Student: A single tryptophan sits among the leucines, valines and other residues of this site on RimM, a gammaproteobacterial 16S rRNA-processing protein. The binder is a nanobody, numbered sequentially along its chain.

Target: MPQLEEGDYYWKDLMGCQVVTTEGYDLGKVVDMMETGSNDVLVIKANLKDAFGIKERLVPFLDGQVIKKVDLTTRSIEVDWDPGFLTTG

Starting nanobody: DVQLVESGGGSVQAGGSLRLSCAASGRTSDIIIMAWFRQAPGKEREFVVAITPAGGSTSYADSVKGRFTISVDNAKDTVYLQMNSLKPEDTAVYYCAALTYDRRTGVLSDYWGLGTQVTVSS

Predicted starting complex, target first:
């Protein structure tokens, strides 16, 4: 396998990771990835009792700005993200 | 800013088909995702499908896989949602949404259309 640079990940390694905001909110688990041509987007299946009533979230994989930490040992991703983003206003 | 205008909604019998369009205008080069959401009366708005503007990646909600197909015409900044094998539970207002990323400022923004009604009768 090619050696990845720090901050780079294979898509299969991110599947099923728990995604938690920097403020401690559990957004759900990664179920899909989308390519945008420059930055990818995580598709996150929200927990059944999500406080915002959201079933799926779309979180851009913007390393540093949005993605704060990826821990493949614990299978978790920490993100700076508003849990209510892309909901009805 | 981005404006989104949906069209193509209407009424159809169960098993029928409809094709929705969403035309984007304004700062469309900043768009990183186009998506469809839907909201049935008395329910939360739910994700239906998303596509990247280059048409390189799509993601569908489980409830519509195999029945709905999203596509994009980048020359017209327009996405299409082909809805086949429609069921009464597909009845909802369908909203087009866009997520933009301004690389100069790092600002992420979302934009929504006003919605188009889809009604599927048994």
């Amino acid at each position: 396998m090619p050696q990845l640079e720090e901050g780079d990940y294979y898509w299969k390694d991110l599947m099923g990771c728990q995604v938690v905001t920097t403020e401690g909110y559990d957004l759900g688990k990664v179920v899909d990835m989308m390519e945008t041509g420059s930055n990818d987007v995580l598709v996150i299946k929200a927990n059944l009792k999500d406080a915002f009533g959201i079933k799926e979230r779309l979180v851009p994989f913007l390393d540093g700005q949005v993605i704060k930490k990826v821990d493949l040992t614990t299978r978790s991703i920490e993100v700076d993200w508003d849990p209510g983003f892309l909901t009805t206003g | 800013d981005v404006q989104l205008v949906e069209s193509g909604g209407g009424s159809v019998q169960a098993g029928g088909s409809l094709r929705l369009s969403c035309a984007a205008s304004g700062r469309t080069s900043d768009i990183i995702i186009m998506a469809w959401f839907r909201q049935a009366p008395g329910k939360e708005r739910e994700f239906v499908v998303a596509i990247t503007p280059a048409g390189g990646s799509t993601s569908y909600a489980d409830s519509v896989k195999g029945r709905f197909t999203i596509s994009v015409d980048n020359a017209k900044d327009t996405v299409y949602l082909q809805m086949n094998s429609l069921k009464p539970e597909d009845t909802a207002v369908y909203y087009c949404a866009a997520l933009t990323y301004d690389r100069r400022t790092g600002v992420l923004s979302d934009y929504w259309g006003l919605g188009t009604q889809v009604t599927v009768s048994s």

How are its mutations judged?

Tutor: Each candidate is compared with the template, the best design so far. All structures and effects are computed, and none has been confirmed by experiment.

Student: What does Ala50Thr + Ser57Glu + Asp110Asn do?

Tutor: It is expected to hurt. In the template, Ala50 and Ser57 touch target Met34, and Asp110 meets target Phe85 and Leu86. The candidate has no reliable pose, so contacts cannot explain the loss.

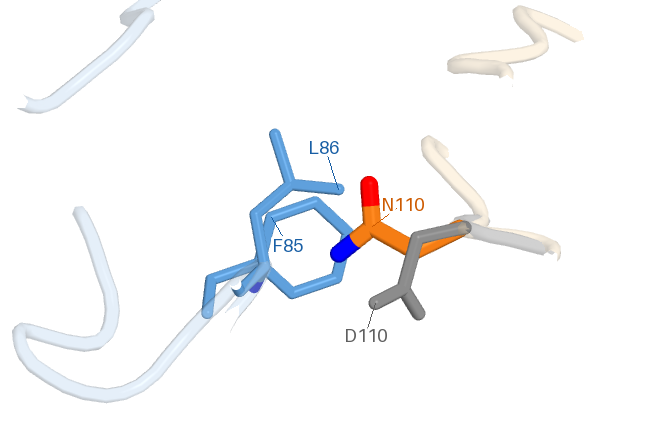
Asp110Asn overlaid on the template's pose by Phe85 and Leu86, with the old side chain gray, the new orange and target residues blue. Each close-up shows one of several predicted models, with close polar atoms joined by dashes; the description keeps to bonds found in a majority of the models.

Student: And Ser59Tyr, in CDR2?

Tutor: It scores far above the start and becomes the template. Serine hydrogen-bonds to target Asp32 and touches Met34. Tyrosine gives up that bond but lies against Val31, Asp32, Met34 and Val43. Covering this largely nonpolar strand surface probably outweighs the losses, which include a framework salt bridge to target Lys55.

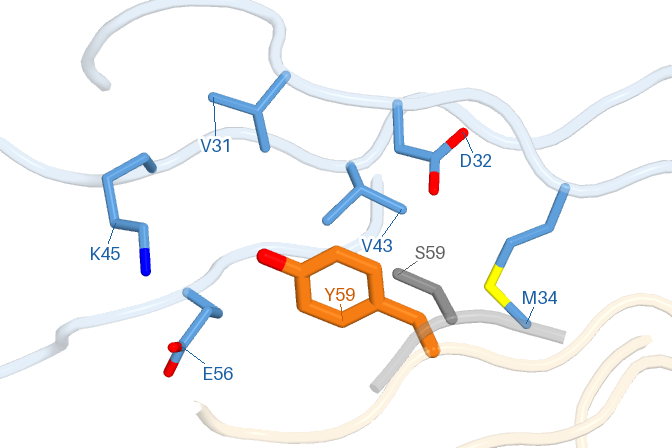
Ser59Tyr with target Val31, Asp32, Met34 and Val43.

Student: What about Thr52Ile + Gly106Asn?

Tutor: The pair scores below the template. Ile52 reaches target Val41 but loses threonine's hydrogen bond to the Glu35 backbone. In CDR3, Asn106 touches target Gln65 without glycine's backbone bond to it. Either lost bond could matter.

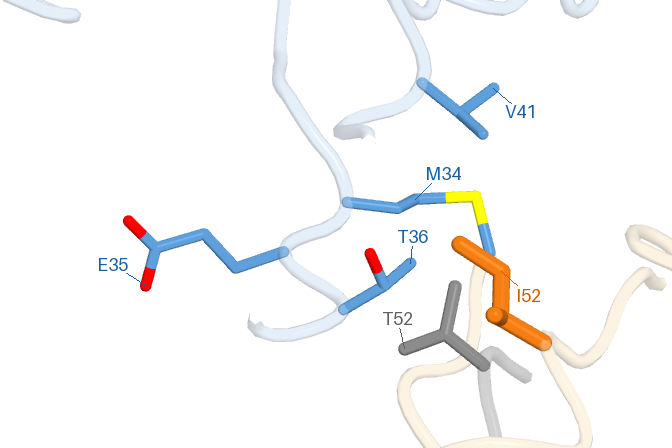
Thr52Ile with target Met34, Glu35, Thr36 and Val41.

Student: How does Thr52Leu + Tyr101His + Leu108Phe fare?

Tutor: It is expected to be a stronger binder, and all three are carried forward. In CDR3, Phe108 extends leucine's contacts with target Leu62 and Trp81 to Pro60, Val66 and Phe85, a hydrophobic cluster well suited to a ring. His101 leaves Leu62 but still bonds to Gln65. Leu52 makes the same trade as isoleucine, so losing the Glu35 bond is tolerable here. No single mutation can take the credit.

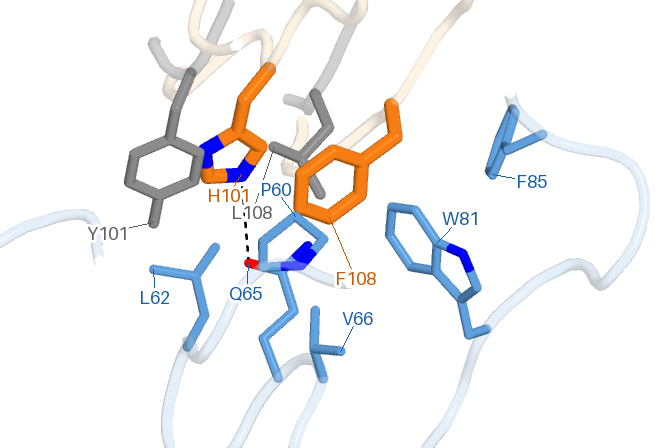
Leu108Phe and Tyr101His with target Pro60, Leu62, Gln65, Val66, Trp81 and Phe85.

Student: What happens with Ser57Asn + Tyr59Phe?

Tutor: It scores level with the template, which stays. Asn57 retains the bond to target Glu35's backbone while shifting from Met34 to Thr36. Phe59 covers the same residues as tyrosine, suggesting that the ring matters more than the hydroxyl.

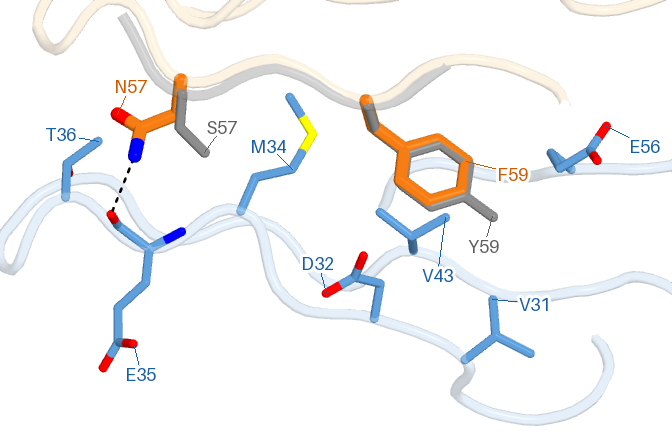
Tyr59Phe and Ser57Asn with target Asp32, Met34, Glu35, Thr36 and Val43.

Student: And Gly55Leu + Phe108Ile?

Tutor: That is expected to hurt badly. Leu55 rests on target Thr36, which glycine only grazes, but Ile108 lets go of Pro60, Leu62 and Val66. An underfilled cluster is a plausible cause, though replacing a loop glycine may also cost something.

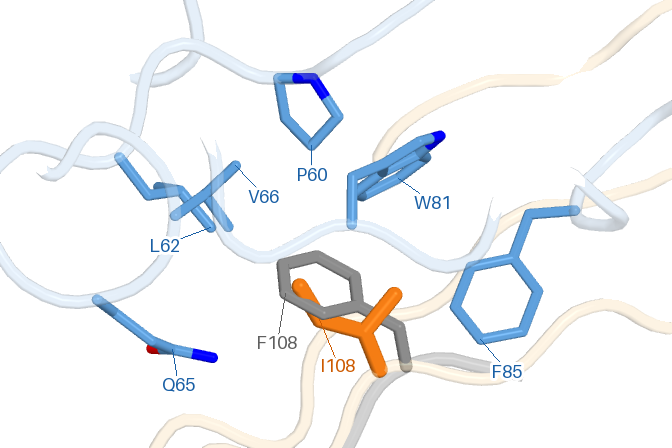
Phe108Ile with target Pro60, Leu62, Val66, Trp81 and Phe85.

Student: What of Leu99Phe + His101Gln + Ser109Pro, all in CDR3?

Tutor: It scores far below the template. There, Leu99 nestles against target Pro60, Trp81, Phe85 and Leu86, His101 bonds to Gln65, and Ser109 brushes Phe85. A bulkier ring or a rigid proline might disturb the loop, but with no dependable pose that is conjecture.

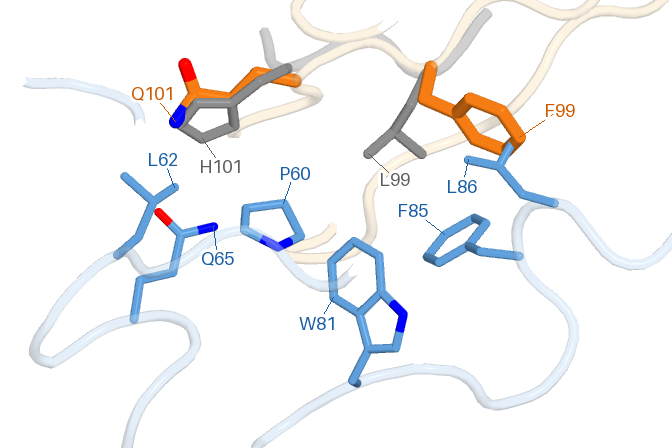
Leu99Phe and His101Gln overlaid on the template's pose near target Pro60, Gln65, Trp81 and Phe85.

Student: How about Ala54Ser + Gly106Lys?

Tutor: It is expected to help, and becomes the template. Lys106 keeps the backbone bond to target Gln65 and adds side-chain packing against it. Ser54, like alanine, scarcely reaches target Thr36. Lysine is the likelier contributor, though it is not isolated.

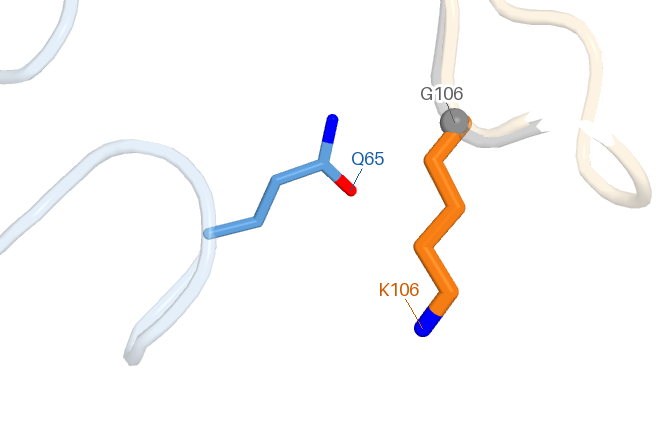
Gly106Lys with target Gln65.

Student: And Ser57Leu + Ala98Leu + Ser109Asp?

Tutor: This candidate is expected to be a much weaker binder. Leu57 touches more of the target but has no hydroxyl to bond with the Glu35 backbone. Positions 98 and 109 remain peripheral, while contacts with target Pro60, Thr88 and Met34 disappear elsewhere, hinting at a shifted fit.

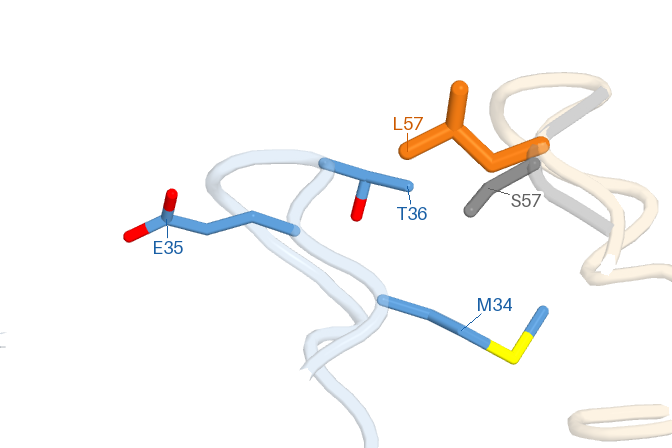
Ser57Leu with target Met34, Glu35 and Thr36.

Student: What does Tyr59Arg do on its own?

Tutor: It scores below the template. Arginine forms salt bridges with target Asp32 and Glu56 and still touches Met34 and Val43, but binder Phe47 and Ala50 each lose a contact. Charge pairs pay to shed water, and apparently they do not replace a flat ring here.

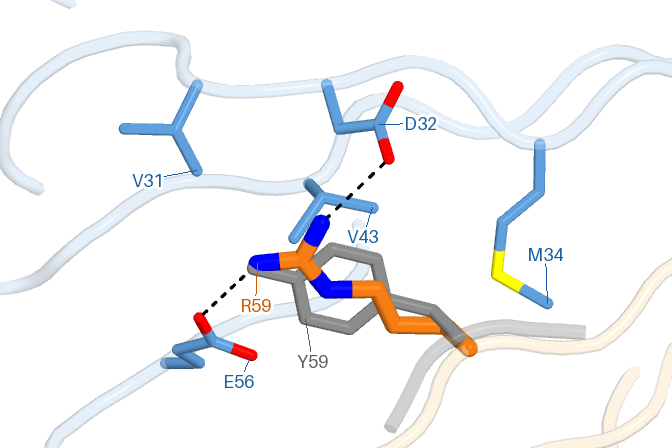
Tyr59Arg with target Asp32, Met34, Val43 and Glu56.

Student: And Leu52Tyr + Leu99Met?

Tutor: Together they are expected to hurt a great deal. Tyr52 keeps only target Thr36, losing Met34 and Val41, perhaps because it is too large to fit between them. Met99 holds all of leucine's contacts and adds Leu58, so suspicion falls more on the tyrosine.

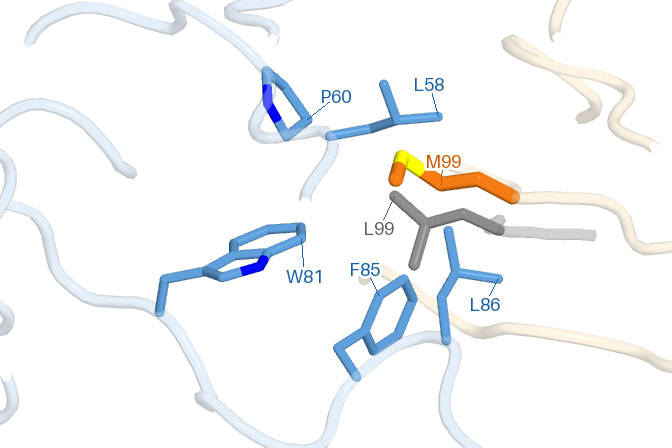
Leu99Met with target Leu58, Pro60, Trp81, Phe85 and Leu86.

Student: What about Ala98Val + Lys106Gln + Asp110Ile?

Tutor: The score falls far below the template's. Gln106 preserves lysine's contacts, and Val98 loses only a faint touch. Ile110 lies against target Phe85 and Leu86 but cannot make aspartate's hydrogen bond to the Leu86 backbone. That may contribute, as may lost framework contacts with target Ile54 and Thr88.

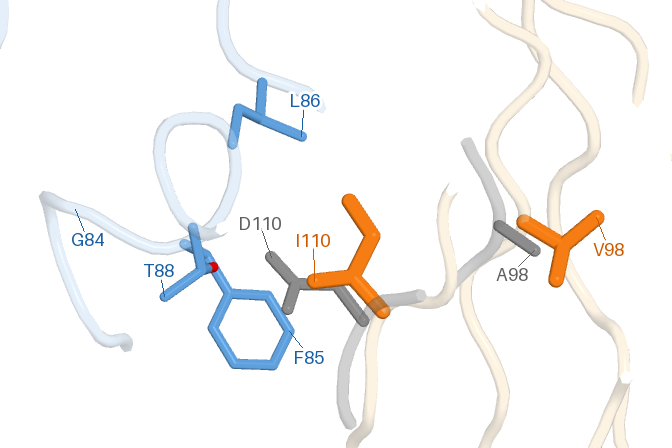
Asp110Ile and Ala98Val with target Phe85, Leu86 and Thr88.

Student: How does Leu52Thr + His101Tyr compare?

Tutor: Restoring these starting residues is expected to give a much weaker binder. Thr52 loses target Val41 without regaining its Glu35 bond. Tyr101 adds packing on Leu62 and Gln65, while binder Lys106 loses its own on Gln65. Since Phe108 remains, Leu52, His101 or both appear to matter in their own right.

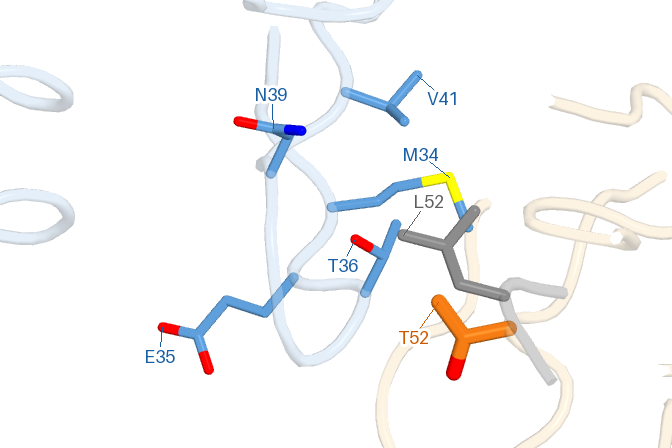
Leu52Thr with target Met34, Glu35, Thr36 and Val41.

Student: And Ala50Gly + Phe108Asp + Asp110Tyr?

Tutor: It scores far lower, and its placement is uncertain. The mutations remove the methyl touching target Met34, the ring beside Trp81 and the carboxylate bonding to Leu86. A charge in the hydrophobic cluster would be costly, but the effects cannot be separated.

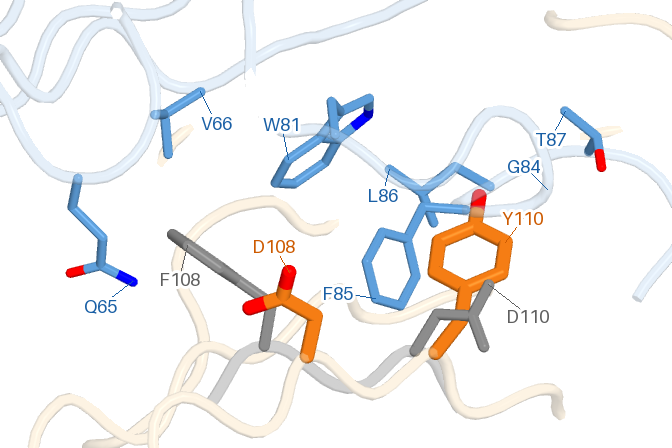
Phe108Asp and Asp110Tyr overlaid on the template's pose near target Val66, Trp81, Phe85 and Leu86.

Student: What does Ala50Tyr do?

Tutor: It is expected to hurt. Tyrosine leaves target Met34 to touch Leu58 and bond to the Glu56 backbone. Meanwhile binder Ile32 and Leu99 lose Pro60, and Ile33 loses Val41. The bulk seems to push other binder residues off the target.

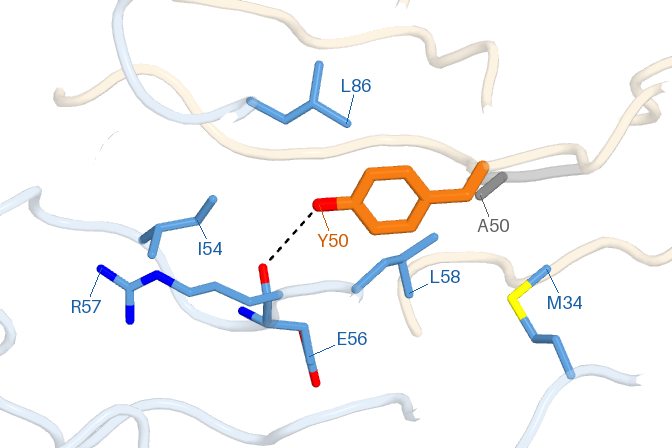
Ala50Tyr with target Met34, Glu56 and Leu58.

Student: And Lys106Arg?

Tutor: It scores about the same, so lysine stays. Both long side chains lie along target Gln65 and preserve the backbone bond.

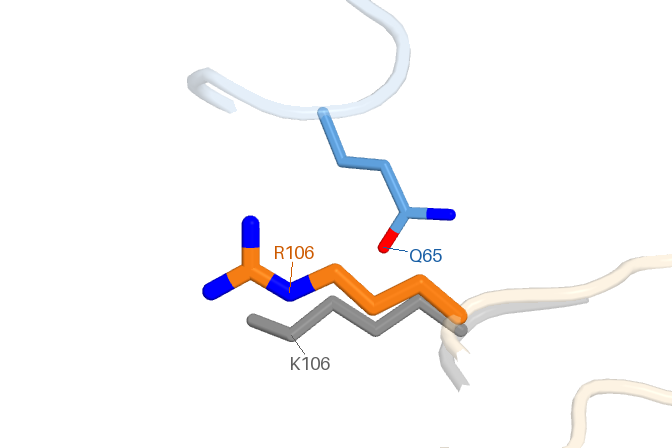
Lys106Arg with target Gln65.

Student: What about Leu52Phe + Ser57Lys + Lys106Asn?

Tutor: It is expected to be a far weaker binder. It alters the template's contacts with target Val41, Glu35 and Gln65 at once, and no trustworthy pose shows which change is responsible.

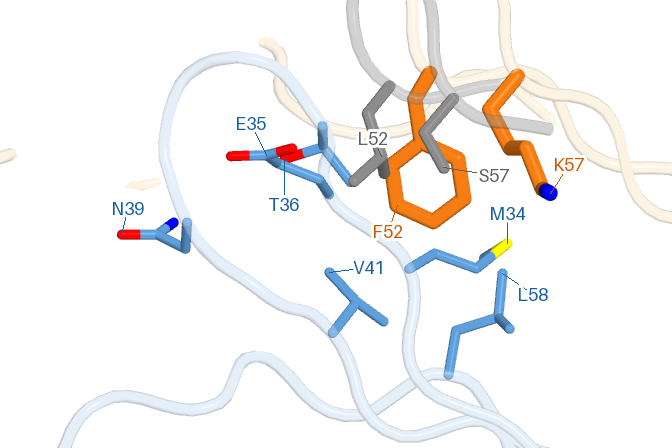
Leu52Phe and Ser57Lys overlaid on the template's pose near target Met34, Glu35, Thr36 and Val41.

Student: Which design is best overall?

Tutor: The one carrying Thr52Leu + Ala54Ser + Ser59Tyr + Tyr101His + Gly106Lys + Leu108Phe. It scores far above the start, with a confidently predicted interface.

Its sequence is: DVQLVESGGGSVQAGGSLRLSCAASGRTSDIIIMAWFRQAPGKEREFVVAILPSGGSTYYADSVKGRFTISVDNAKDTVYLQMNSLKPEDTAVYYCAALTHDRRTKVFSDYWGLGTQVTVSS

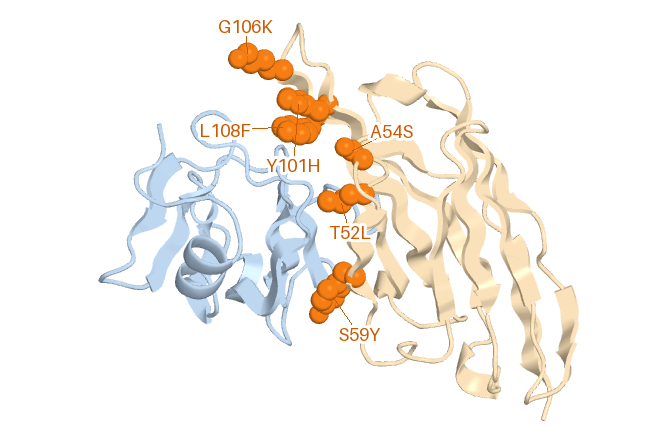
The final complex, with the target pale blue, the binder pale orange and side chains differing from the start as orange spheres.

Student: So what does this target want?

Tutor: The predictions favor covering two hydrophobic patches. Around target Met34, Val41 and Val43, they favor an aromatic ring at binder position 59, leucine at 52 and a small alanine at 50. Around target Pro60, Trp81 and Phe85, they favor phenylalanine at 108 alongside Leu99.

The favored polar contacts are a small hydrogen-bonding residue at 57 for target Glu35, Asp110 for the Leu86 backbone, and His101 with lysine or arginine at 106 for Gln65.

They disfavor tyrosine at binder 50 and arginine at 59. Less certainly, since these come in combinations, they disfavor rings at 52, smaller or charged residues at 108, and nonpolar replacements at 57 or 110.